Our target was a bacterial nucleotidyltransferase family protein, with this sequence: MGQTAAQPRGLLRRGPSEYARRQRPSPSERVKAMILAAGRGTRLRPLTDATPKAMVPFADKPLLEHIVRLLAQHGFDDLVINLHHLPQVITDYFGDGRARGVSITYSLEDELLGTAGAVRRVADHLDGPFLVYYGDNLTNFDLGDLWQTHQREGEIASIGLLWMDDPTTRGIIGLDAHHRIERFIEKPRPDQVFDNYWVNAGIYALQPEILNHIPPDTPCDFSEVFADLLSAGRPLLGHPLRGQLLSTDTPERYRHACQCVDSGAFALP

The starting design was a 73-residue minibinder: MKTEEELEKEMEELLEKLGKTDDLKEALEWYMQYLKVAVEYKFRFGKSVEGRKLAFKLFKNVVRKEWEREAKQ

Backbone model:
Amino acid sequence: MGQTAAQPRGLLRRGPSEYARRQRPSPSERVKAMILAAGRGTRLRPLTDATPKAMVPFADKPLLEHIVRLLAQHGFDDLVINLHHLPQVITDYFGDGRARGVSITYSLEDELLGTAGAVRRVADHLDGPFLVYYGDNLTNFDLGDLWQTHQREGEIASIGLLWMDDPTTRGIIGLDAHHRIERFIEKPRPDQVFDNYWVNAGIYALQPEILNHIPPDTPCDFSEVFADLLSAGRPLLGHPLRGQLLSTDTPERYRHACQCVDSGAFALP
Amino acid sequence: MKTEEELEKEMEELLEKLGKTDDLKEALEWYMQYLKVAVEYKFRFGKSVEGRKLAFKLFKNVVRKEWEREAKQ
């Protein structure tokens, strides 16, 4: 029995099996992700009068297309995208996702539900572990590493973290020795400020149990859900992400992001 | 279903429209149509589209002009 076709040791990293594993599996085998794309983007007016923030073009593609490509490359092929502002711009462009090797389901919100509320609204589609990706950041993160670590560690949530020297940080996150989130540090003392901090990257790997902690039909952000879980003593994992993130929410940041992609300082996935 | 040649012609026509407009809404609509056609073209025929850099440059010019007008307010 060729069982004997055991692969030579030096060739374990390539070949058709890698690509074959990314073909569209049956629905029960699909890996789920939700992209939060409902933002209006008022600071990018008048661009965002004509298109949702997630569809603003960068490097010859809409931001959301870069996100879909990144997710597909890491094996997330069953996508939900929430919609609010100019939803037809997104649905006309992506259709059902087949041209991009994914399946896309849309969730229209007449009233904004917040990040966690949007996820709760589609709970019936989220019957296993899933990723959440905030649709307003251009990134090249290793999402597979986050996903595999989450599946291995088994906590209710693994929160993607970015190491930043951001002087406008909205808060920093402290980790214990086991990468559990220990605290949020809102205002460190000036003489204890280091060059860099962990900040929330807007990317989460979640167990479906978290849906029980999000009220239905109520605006709710994940910051509230995570704070409540921590207050109740539930451990949450912080996961350092390797890669880059570019914000695109002002004309200056838009121009900077375009320059980083054009120069190769940002590596497109 | 459109042919390879029909997709190529559509992309050329969209580049012409994009180069002639100063209206941001039109520019965005035609640029998005261009990208949609380019994605279908690459998906079906495996070919890259030479005009993509030009299309993006033309779009960015309309955005730049619009932000300059807003800044003068």

The binder met the target with its second and third helices. The site centred on the target loop from M55 to P62, flanked by target P46, L47 and A50, the stretch from D92 to R100, and the helix carrying P251 and Y254. Every structure and effect I describe was predicted by computation and judged at the interface, not measured. Each trial was compared with the best design up to that point, which I'll call the parent sequence.

We begin with W67T, in the binder's third helix, where tryptophan rested against target P251 and Y254. This mutation was expected to hurt, so W67 stayed. The threonine variant could not be placed on the target with confidence, leaving its contacts unknown. Probably a small polar side chain could not cover the surface that the broad ring had.

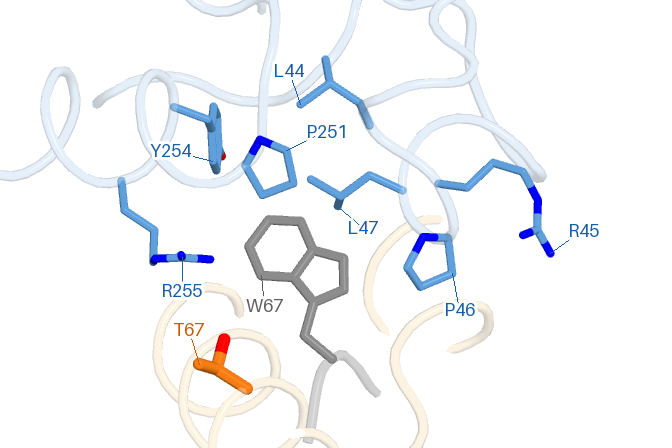
W67T is shown with the old side chain in gray, the new one in orange, and target residues, including P251 and Y254, in blue. Only one of the repeated predictions is pictured each time, with dashes for its possible hydrogen bonds; a bond that most other predictions lack is treated as absent in the text.

The second trial was Y31M, in the second helix, where tyrosine lay against target P57. The change was expected to help, and M31 entered the parent sequence. Methionine kept the proline contact, while binder F56 gained one with target C258. A slimmer, flexible side chain may have let the binder settle more comfortably against the loop.

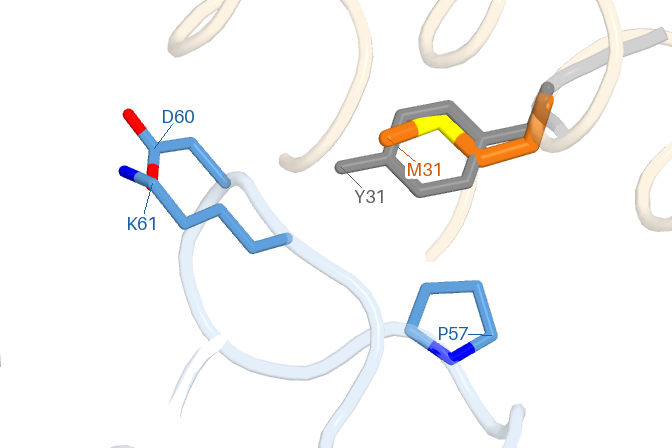
Y31M is shown beside target P57, D60 and K61.

Next came F59S, at a third-helix phenylalanine that also touched target P57. Serine was expected to hurt and was set aside. It made no lasting contact with the target, and although some contacts appeared elsewhere, binder L35 lost target K61 and binder F56 lost target C258. The likely cost was the loss of nonpolar cover over the proline.

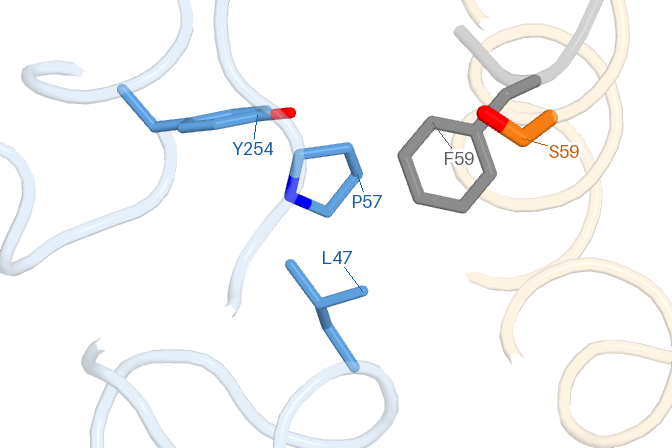
F59S is shown with target L47, P57 and Y254.

Trial four, K42E, reversed the charge of a second-helix lysine that had no consistent partner on the target. The reversal was expected to help, and it was carried forward. Glutamate had no consistent partner either, so the contacts don't explain the gain. A longer-range electrostatic effect is one possibility.

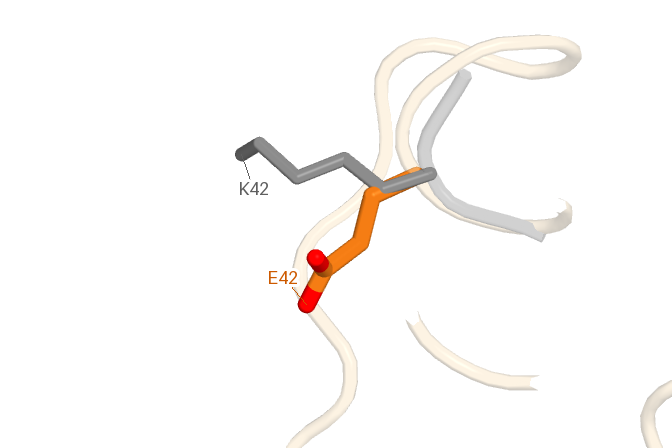
K42E is shown with no target residue near enough to be drawn.

Trial five combined M31W and F43K in the second helix. The methionine had touched target P57, and the phenylalanine target A99. Together they were expected to hurt badly, and neither was kept. Tryptophan reached target K61 and P62 as well as P57, while lysine only grazed A99. Binder M32 and L35 lost their respective contacts with target P62 and K61, and binder K36 lost its hydrogen bond to the target D92 backbone. The bulky ring may have displaced its neighbours, but this trial alone could not divide the blame.

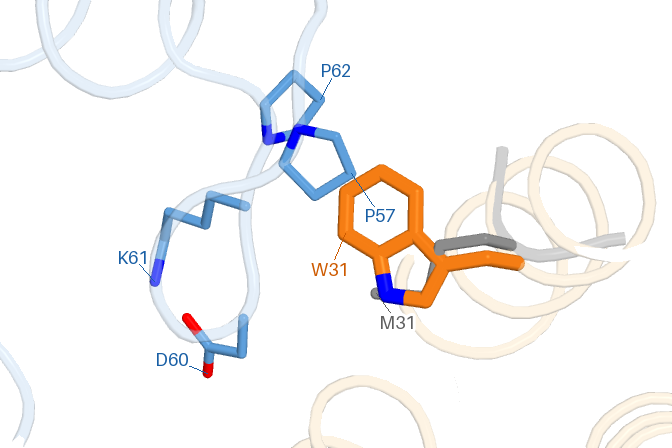
M31W is shown against target P57, D60, K61 and P62.

In trial six, R64E replaced a third-helix arginine that made no steady contact with the target. This was expected to help, and E64 joined the parent sequence. The glutamate lay against target R255 and formed a salt bridge with it. Binder V63 also picked up target L47, although binder K60 lost its salt bridge to target D262. Turning a like charge near target R255 into an opposite one plausibly outweighed that loss.

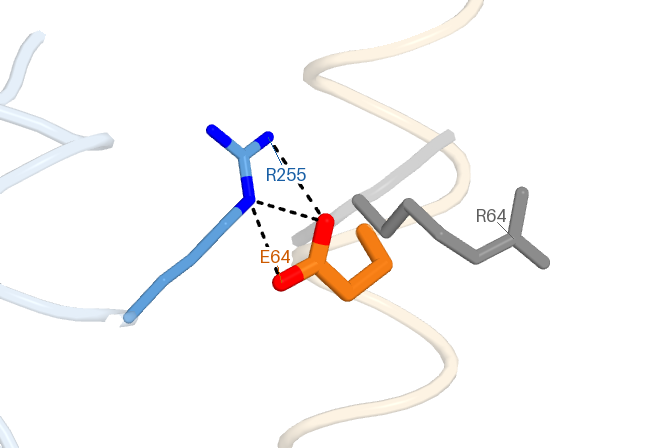
R64E is shown next to target R255.

Trial seven made two charge-preserving mutations in the third helix, R52K and E64D. The arginine had touched target D60 and hydrogen-bonded to its backbone, close to the positive K61, and the glutamate had paired with target R255. The combination was expected to hurt, so the parent sequence stood. Lysine traded the backbone bond for a salt bridge to target D60. Aspartate kept the bridge to target R255 but no longer packed against it. Shorter reach could have mattered at either position, and the two effects were not separated.

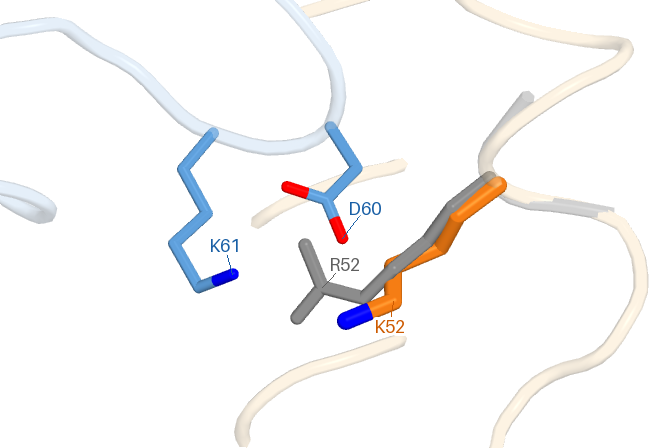
R52K is shown with target D60 and K61.

With F59M we return to the binder phenylalanine over target P57. Methionine here was expected to hurt, and F59 remained. The proline contact survived, but, just as with serine, binder L35 lost target K61 and binder F56 lost target C258. That suggests the rigid ring supported the surrounding interface in a way that a flexible nonpolar chain could not.

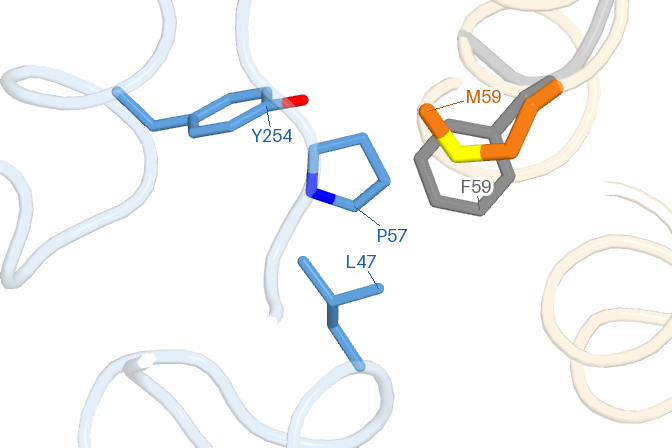
F59M is shown among target L47, P57 and Y254.

Trial nine took F43K by itself, replacing the ring that leaned on target A99. The mutation was expected to hurt and was dropped. Lysine still touched A99 and even hydrogen-bonded to its backbone, but perhaps this did not repay the cost of partly burying a charge. The loss was smaller than in trial five, hinting that W31 had added damage there, though the parent sequences differed.

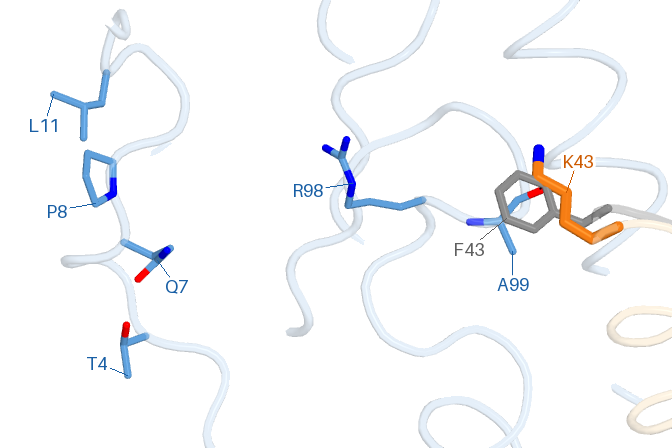
F43K is shown with target R98 and A99, along with T4, Q7, P8 and L11.

Trial ten paired M31L with F56W. The methionine sat on target P57, while the third-helix phenylalanine spanned target P57, F58, A59, Y254 and C258. This pair was expected to hurt, leaving the parent sequence as it was. Leucine still met the proline, and tryptophan gained target D60 but lost Y254. Among other shifts, binder L35 came away from target K61 and P62, and binder L28 from target L47. Either the branched leucine or the larger ring may have disturbed the fit.

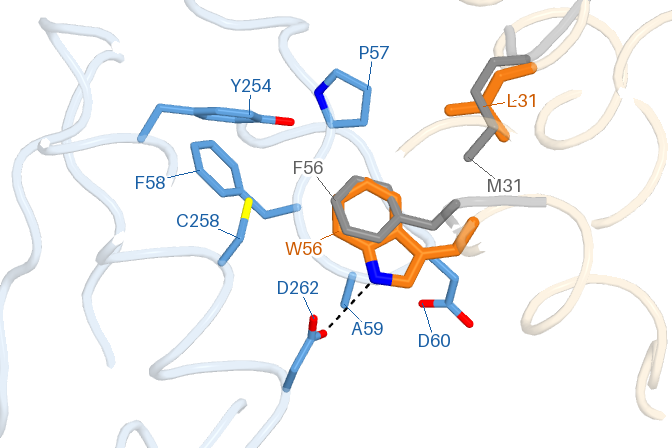
F56W and M31L are shown with target P57 through D60, Y254, C258 and D262.

Then came L35V, in the second helix, where leucine lay against target K61, P62 and Y93. It was expected to hurt a great deal and was not kept. Valine touched those same residues, so its partners don't explain a loss this large. Binder R52 gained a salt bridge to target D60 but also approached the like charge of target R69. Valine is shorter and less comfortable in a helix than leucine, and either property could have contributed.

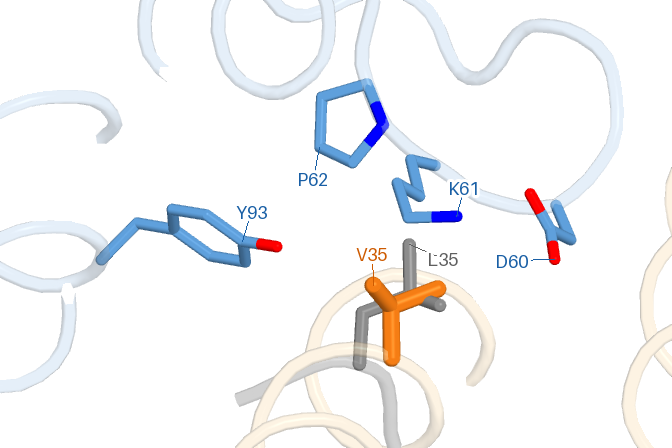
L35V is shown facing target D60, K61, P62 and Y93.

Trial twelve was R52H, at the arginine that touched target D60 and bonded to its backbone. Histidine was expected to hurt, so arginine stayed. The new ring still touched D60, without the hydrogen bond. Binder E42 gained a salt bridge to target R69, but binder L35 shifted off target Y93 toward P57 and D60, and binder V39 and V63 lost their contacts. Both lysine and histidine had now given up the backbone bond, which suggests that arginine's long reach was useful here.

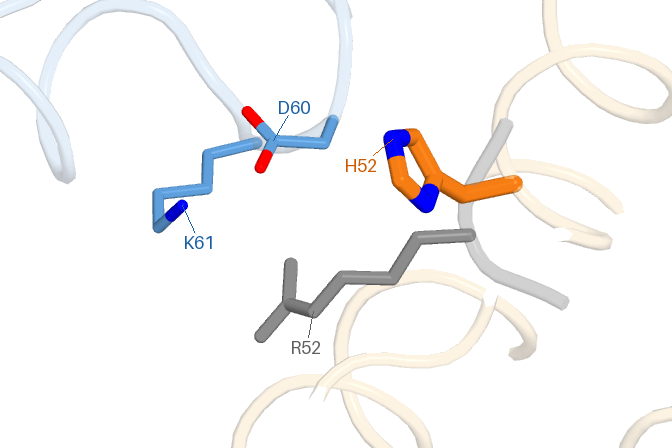
R52H is shown beside target D60 and K61.

Trial thirteen brought L35F together with S48E. The leucine touched target K61, P62 and Y93, while the serine, in a binder loop, had no regular target contact. These mutations were expected to help, and both passed into the parent sequence. Phenylalanine kept the leucine's partners and added target P57 and D60. Glutamate found no lasting partner, and binder V63 lost target L47. Broader coverage of the target loop is an appealing explanation, but neither mutation was tried alone, and the added negative charge may also have counted.

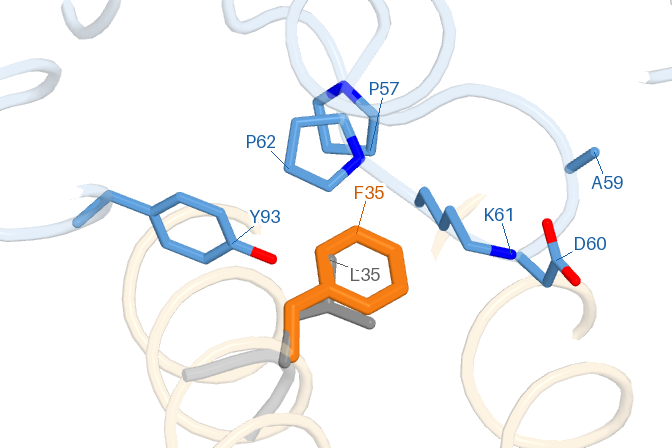
L35F is shown with target P57, A59 through P62, and Y93.

In trial fourteen, M31Y put the starting tyrosine back in place of the methionine on target P57. The reversion was expected to hurt severely, and M31 was retained. Tyrosine touched the proline and hydrogen-bonded to the target K61 backbone, and binder M32 and E42 gained contacts. However, binder F35 lost target P57, and binder R52 lost its hold on target D60. As with tryptophan, a ring at binder position 31 seemed to make its own contacts at its neighbours' expense.

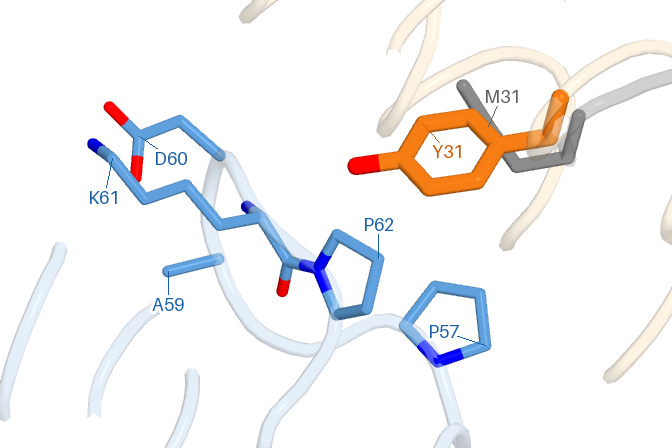
M31Y is shown against target P57 and A59 through P62.

Trial fifteen, F35A, replaced the ring that lay across target P57, D60, K61, P62 and Y93. Alanine was expected to hurt, and the parent sequence held. Of those partners it kept only K61, and new contacts from binder M31, R52 and V63 apparently did not compensate. This supported a role for the ring itself. Size alone, though, doesn't explain why valine had cost more, in a different parent sequence.

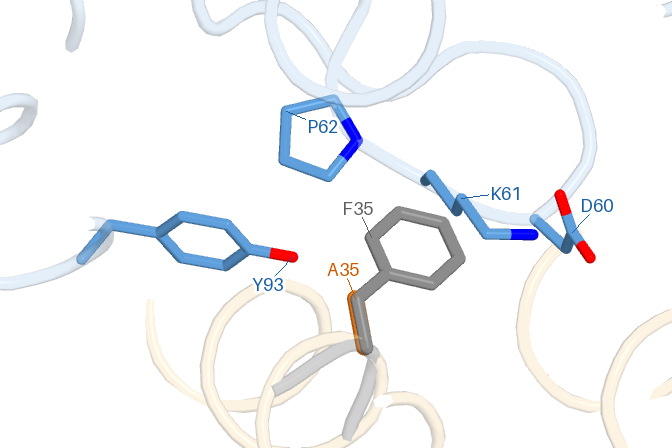
F35A is shown with the old binder laid onto the new pose, near target D60, K61, P62 and Y93.

Trial sixteen was K36E, at a second-helix lysine that rested on target Y93 and hydrogen-bonded to the target D92 backbone. This charge reversal was expected to hurt, so lysine stayed. Glutamate kept the tyrosine contact but lost the hydrogen bond. Presumably it suited the spot poorly because it could not donate to a backbone carbonyl and brought negative charge near an aspartate.

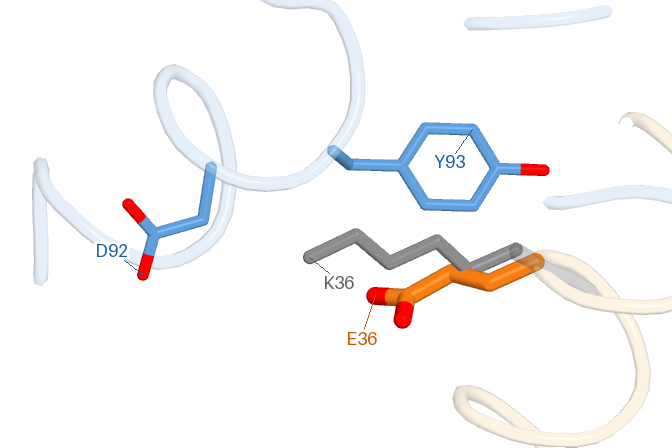
K36E is shown with target D92 and Y93.

The best design overall was therefore the one from trial thirteen, carrying Y31M, L35F, K42E, S48E and R64E. Together these mutations were expected to help greatly relative to the start, and the interface was predicted with confidence. Here is its sequence: MKTEEELEKEMEELLEKLGKTDDLKEALEWMMQYFKVAVEYEFRFGKEVEGRKLAFKLFKNVVEKEWEREAKQ

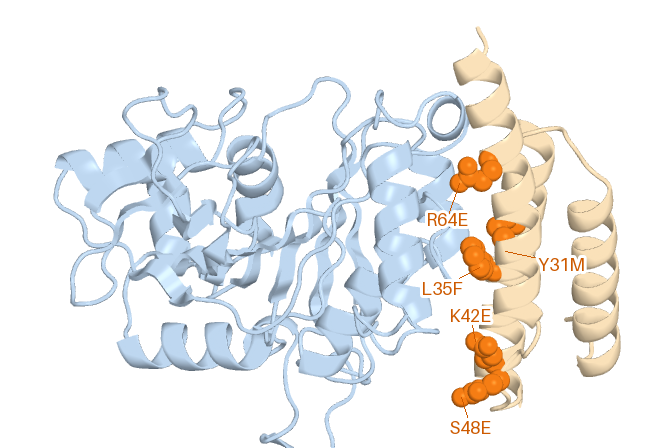
The whole final complex is shown with the target in pale blue, the binder in pale orange, and the side chains that differ from the start as orange spheres.

So what did this target want from a binder? The predictions favored well-fitted nonpolar cover over the target loop from P57 to P62, with phenylalanines at binder positions 35, 56 and 59 and a flexible methionine at 31. Toward the edges, they favored binder W67 against target P251 and Y254, and binder F43 against target A99. Binder L24, L28, M32 and V39 added packing but were never varied.

Among polar residues, the predictions favored long hydrogen-bond donors, binder K36 and R52, for the backbones of target D92 and D60, and an acidic residue, binder E64, opposite target R255. Glutamate was also favored at binder position 42 and accepted at 48, both without steady contact.

On the binder, they argued against a bulky ring at 31, valine or alanine at 35, an acid at 36, histidine at 52, and giving up the rings at 43, 59 or 67. Leucine at 31, lysine at 52, tryptophan at 56 and aspartate at 64 were disfavored only in pairs, so those cases remained open. Above all, the predictions favored side chains that fitted alongside their neighbours, and a new hydrogen bond or salt bridge was often not enough by itself.